Designing a minibinder against a pyridoxamine 5'-phosphate oxidase family protein

Target sequence: MDVSEEAKRNLRGVPMNESERDAFLREQGQGVLSLASDNDAYALPVSFGYDGGDLYFILLRFGEDSTKLDYAASTETATFSTFEYDDEHHWRSVNVRGSIERVPDDETDDVDDIMFDNAEFASLYPHGEPITDHPRYRLIPEETTGQKGQGHE

Starting binder: MSESIFRAVSKMHFWQLFRDASKEGREPTEEEMQALKNKLYAYGEEQGIPKDPRIAIVEQVAKDSLEKFRRKR

In silico complex, binder last:
Amino acid sequence: MDVSEEAKRNLRGVPMNESERDAFLREQGQGVLSLASDNDAYALPVSFGYDGGDLYFILLRFGEDSTKLDYAASTETATFSTFEYDDEHHWRSVNVRGSIERVPDDETDDVDDIMFDNAEFASLYPHGEPITDHPRYRLIPEETTGQKGQGHE
Amino acid sequence: MSESIFRAVSKMHFWQLFRDASKEGREPTEEEMQALKNKLYAYGEEQGIPKDPRIAIVEQVAKDSLEKFRRKR
């Protein structure tokens, strides 16, 4: 049994370099934003924007439900995760860990320009609950990691 | 519903329309653009947005989205 065959069976991922992580974040349009408060995890699927440095989100408030906004305000360190999977050799995954903060209201148009390039929404509003707020948030990366399948590239 | 929220909703719908078309290597057709405008006009009316700002918001968002898309290609 040669080492090449064992290596092929054991290839679970190859690290992405910075350029590859940047390209993947520019290509993706959705992922999972993970927040935390008092050891309680709160994760939600989100669309996002990426400007080569920071990540941006619009966190819609429905009715009087402020849960996601309360967690965003309480979170010291958030994580954004995005991935795609086609088969065992063609997949990509990036995790971004950092602080999250509300973007000032007068910068909303700048965020929206960034969002234009990335964002993907399956459905923008649930039936029956009015949208009551639309704050923008920014995740400032402190650590970014990425892996890919051996066949990707 | 405030005009600010209606503008945000309109933007997000156009972001998705352009994203979908871009994945196919094209821009939205005039029919696709008009269909989304009509949906947003109806939604805005349902949500109580007055007619003049309803139309102005949707038309401006559509125009800005198309111009932005074309400048980046």

Every structure and every effect on binding described here comes from computation, not experiment.

What happens if the starting binder, our reference, takes M to F at position 12, F to Y at 18 and F to R at 69? Predicted affinity decreases, and the reference stays. In the binder's first helix, M12 lies against the target's I58, L60, F121 and L124, whereas phenylalanine keeps only I58. A rigid ring may fit this hydrophobic patch less well than a flexible chain. Y18 also loses the target's F116, though R69 still touches it.

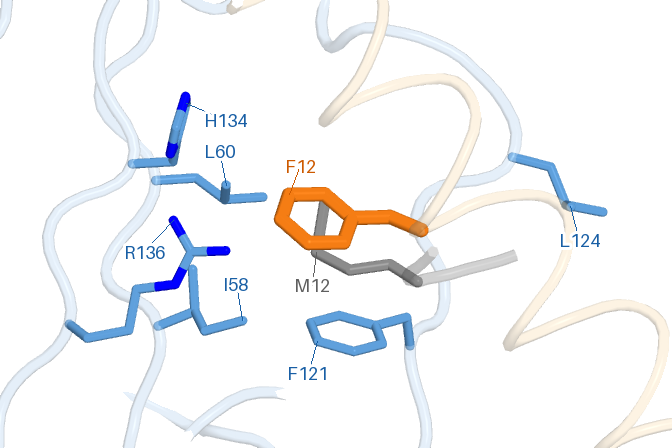
M to F at binder position 12, near target I58, L60, F121 and L124, with the old side chain gray, the new one orange and target residues blue. In every panel, a dashed line is a polar contact in that particular model; the text counts only contacts that most of the models share.

How about S to N at position 4, W to M at 15 and R to N at 19? Together they are expected to hurt. R19 forms a salt bridge with the target's E120 and hydrogen bonds to the backbone of E27, D117 and N118. The shorter, neutral asparagine manages only a backbone bond to A119. M15 loses the target's M115, and N4 gives up the hydrogen bond to its H134.

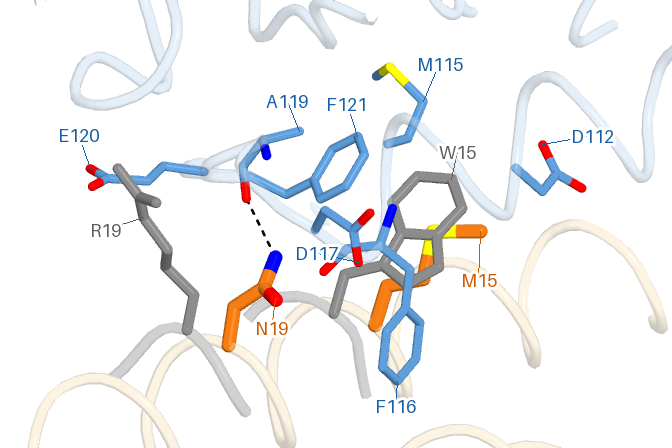
R to N at 19 and W to M at 15, near target M115, F116, D117 and E120.

Now take Q to Y at position 16, Y to N at 43 and S to I at 65. What follows? Predicted affinity decreases sharply. In the reference, Q16 hydrogen bonds to the backbone of the target's F121, and Y43, in the second helix, rests on its Y125. The variant has no reliable modelled placement, so its contacts cannot tell us why.

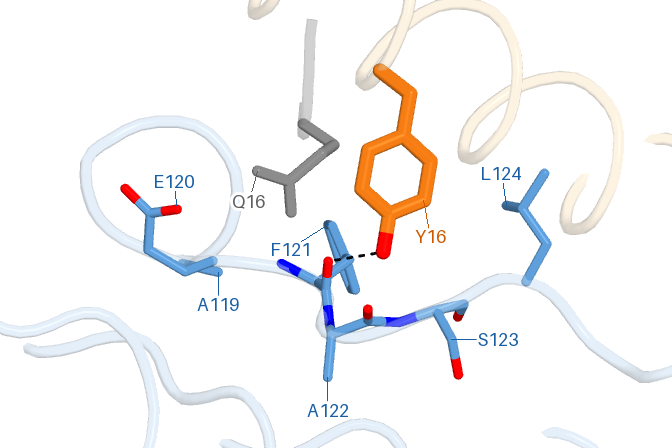
Q to Y at 16, near target E120, F121 and L124.

What do H to R at position 13, K to E at 23 and F to Y at 69 do? They are predicted to destabilize the complex. R13 loses the histidine's contacts with the target's L124 and Y125. At 23, a salt bridge to the target's E120 becomes a meeting of negative charges, a plausible cost. Y69 stays against the target's F116.

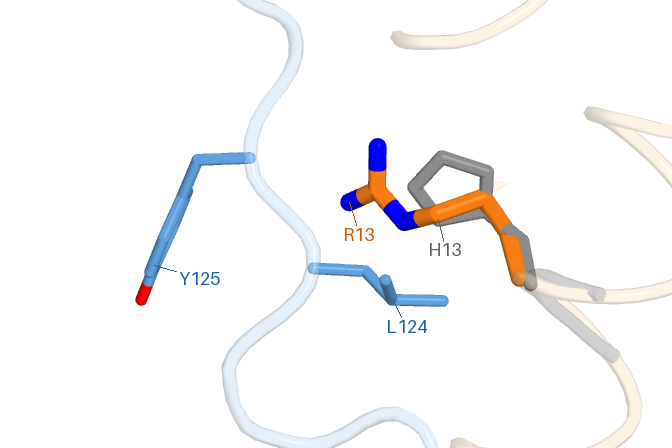
H to R at 13, near target L124 and Y125.

Suppose we combine I to F at position 5, M to I at 12 and W to Y at 15. How does that fare? It is expected to hurt badly. All three sit in the first helix, where the original residues cover target surface including I131, L60 and F116. Reshaping them together may spoil the fit, but no dependable bound structure emerges to check this.

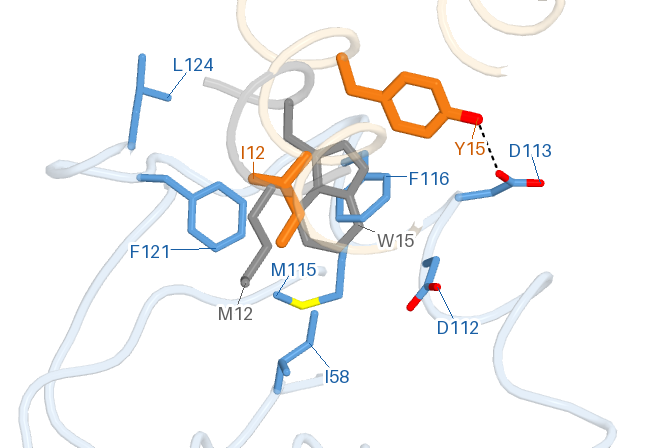
W to Y at 15 and M to I at 12, near target I58, F116 and F121.

And S to A at position 4, K to D at 11 and K to L at 68? Predicted affinity decreases. K11 pairs with the target's D109 and D112, and aspartate, carrying their own charge, makes no lasting contact. A4 cannot hydrogen bond through its side chain to the target's H134. In the third helix, L68 keeps the target's F116 but loses the salt bridge to D113.

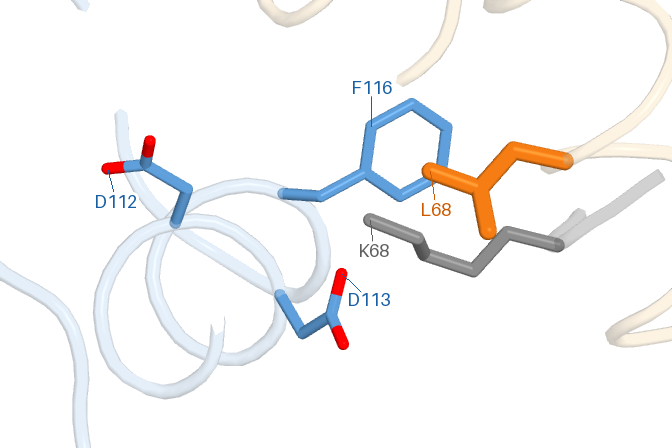
K to L at 68, near target D112, D113 and F116.

What comes of W to V at position 15, K to R at 23 and K to Q at 68? The combination is expected to hurt. Valine still touches the target's F116 and F121 but lacks the tryptophan's reach to D112 and M115. Q68 loses steady contact, and the binder's K11 loses its salt bridges. R23 preserves the pairing with the target's E120, making it the least likely culprit.

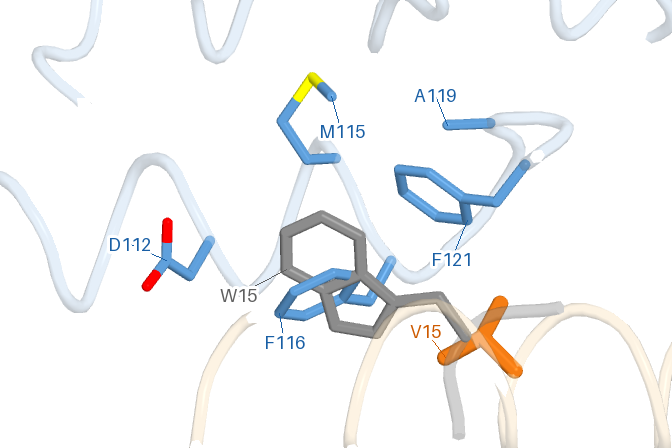
W to V at 15, near target D112, M115, F116 and F121.

Where do I to T at position 5, A to V at 8 and K to L at 68 take us? Predicted affinity increases, and this variant becomes the reference. T5 keeps contact with the target's I131 and H134 and adds a hydrogen bond to H134, while the binder's S4 loses its own. V8 offers that histidine a larger nonpolar surface. L68 lies against the target's D113 and F116 without a salt bridge. Since it also appeared in a losing variant, and nothing is tested alone, the credit belongs to the set.

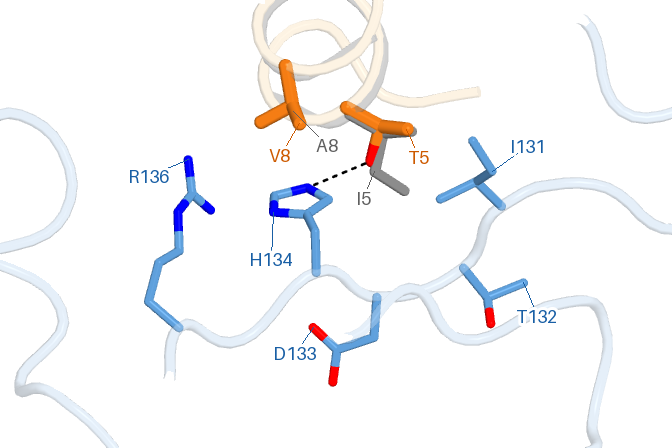
I to T at 5 and A to V at 8, near target I131 and H134.

On this new reference, what is the effect of R to P at position 19, L to N at 40 and R to H at 73? They are predicted to destabilize the complex severely. No trustworthy bound structure results, so we can only infer why. Proline cannot supply the arginine's polar network and tends to break helices. The binder's terminal R73 had paired with the target's D117, while L40 had no stable target contact.

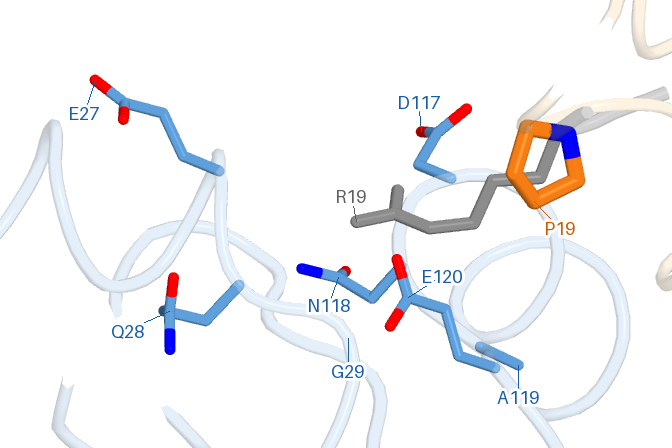
R to P at 19, overlaid on the reference's pose, near target E27, D117, N118 and E120.

What if we make W to Y at position 15, Q to M at 16 and R to Y at 19? Predicted affinity decreases steeply. These replacements remove the broad indole lying on the target's M115, F116 and F121, along with the side chains that hydrogen bond to its backbone nearby. That may be too much to lose, though the variant's placement is too uncertain to say.

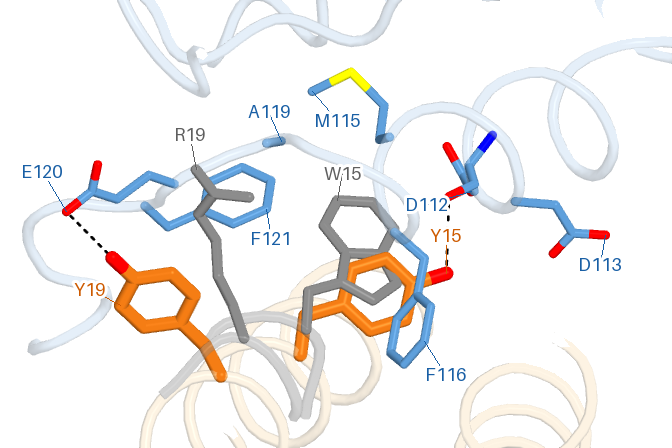
W to Y at 15 and R to Y at 19, near target F116, E120 and F121.

Next come V to H at position 8, M to I at 12 and H to N at 13. Which way does this go? It is expected to hurt. Yet H8 reaches the target's I58 and L60, and N13 hydrogen bonds to its L124 and Y125. Against those gains, position 12 trades the target's L60 for L124, and the binder's T5 lets go of H134. The contacts alone do not settle the cause.

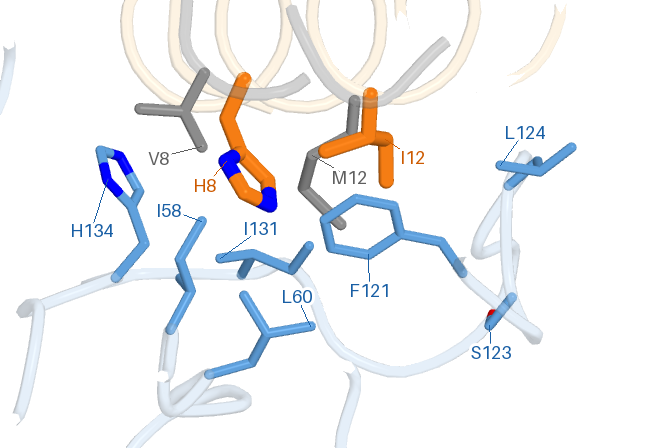
V to H at 8 and M to I at 12, near target I58, L60, F121 and H134.

How does the binder respond to V to W at position 8, Y to A at 43 and F to L at 69? Predicted affinity decreases greatly. W8 spreads across the target's I58, L60, L124, H134 and R136, but the binder's M12 loses L60, W15 loses I58 and K11 loses D109. The bulky ring may gain its contacts at its neighbors' expense. A43 and L69 keep their partners, the target's Y125 and F116, with smaller side chains.

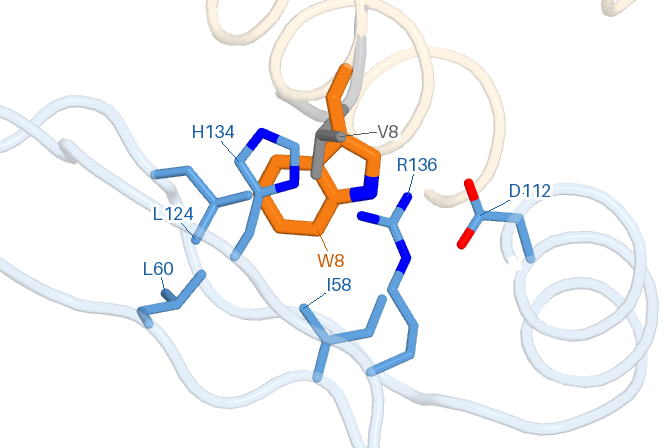
V to W at 8, near target I58, L60, H134 and R136.

What about S to L at position 4, T to F at 5 and F to I at 18? This is expected to hurt considerably. Phenylalanine lacks the hydroxyl that T5 offers the target's H134, and position 18 gives up a ring that lay against the target's F116. Without a credible bound model, both remain suspects only.

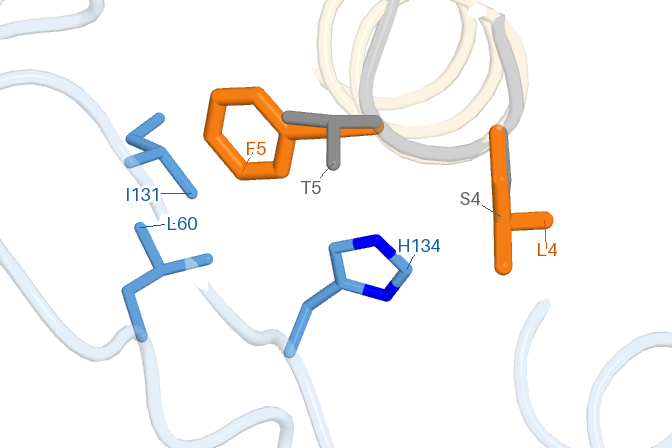
T to F at 5 and S to L at 4, overlaid on the reference's pose, near target L60, I131 and H134.

Consider T to L at position 5, V to D at 8 and K to N at 23. What is the result? The complex is predicted to be strongly destabilized. L5 touches more of the target's loop from I131 to H134 but loses the hydrogen bond. D8 bonds to the target's H134 and pairs with R136, yet sits close to the negative D112, which may offset those gains. N23 loses the salt bridge to the target's E120.

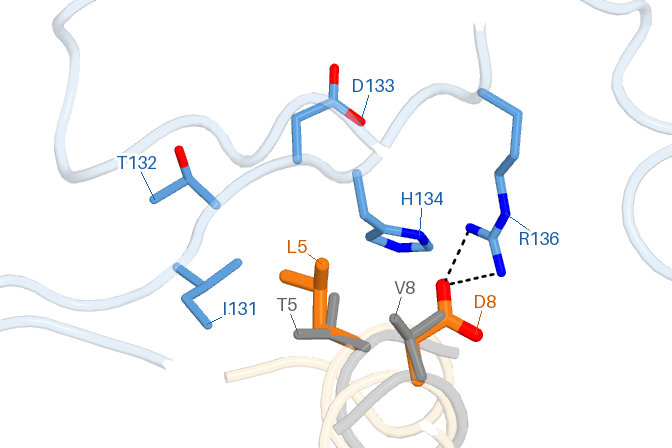
T to L at 5 and V to D at 8, near target I131, H134 and R136.

What happens with S to E at position 4, H to N at 13 and Q to V at 16? They are predicted to stabilize the complex, and all three carry into a new reference. E4 rests against the target's H134, which serine only grazed. V16 exchanges a backbone hydrogen bond for nonpolar contact with the target's F121 and L124, a plausible source of the gain. N13 hardly meets the target's L124 and was also part of an earlier loss, so it may be a bystander.

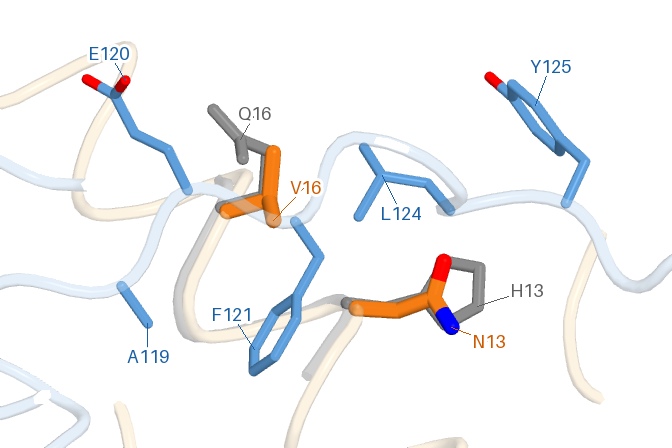
Q to V at 16 and H to N at 13, near target F121, L124 and Y125.

And how do V to I at position 16, S to P at 65 and K to P at 72 fare? Predicted affinity decreases markedly, and the reference stands. No convincing bound structure is found. The prolines probably disturb the third helix, and one removes K72's salt bridge to the target's D117. We therefore learn little about isoleucine at 16.

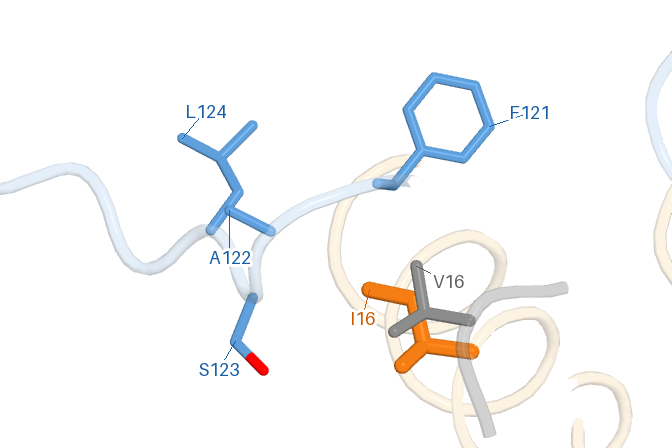
V to I at 16, near target F121 and L124.

The best design overall carries E4, T5, V8, N13, V16 and L68. Its predicted affinity is far above that of the start, and its interface is modelled with confidence.

Final binder: MSEETFRVVSKMNFWVLFRDASKEGREPTEEEMQALKNKLYAYGEEQGIPKDPRIAIVEQVAKDSLELFRRKR

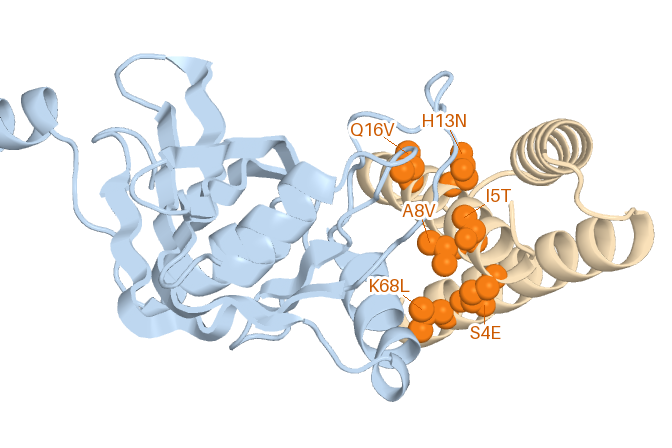
The whole final complex, with the target pale blue, the binder pale orange and side chains that differ from the start as orange spheres.

So what does this target want? Because the replacements came in groups, each preference is an inference. The predictions favor a first helix with a nonpolar center: flexible M12 against the target's L60 and F121, broad W15 against M115, F116 and F121, and compact V16 against F121 and L124. The binder's F18, L68 and F69 further surround the target's F116. Near the target's H134, they favor a small hydrogen-bonding residue at binder position 5 and a modest nonpolar one at 8, with E4 alongside.

Around that center, the predictions favor positive charges: the binder's K11 for the target's D109 and D112, R19 and K23 for E120, and K72 for D117, with R19 also bonding to the target's backbone. They disfavor acids at binder positions 8, 11 and 23, aromatic rings at 5, 8 and 12, smaller side chains at 15, and prolines within the helices.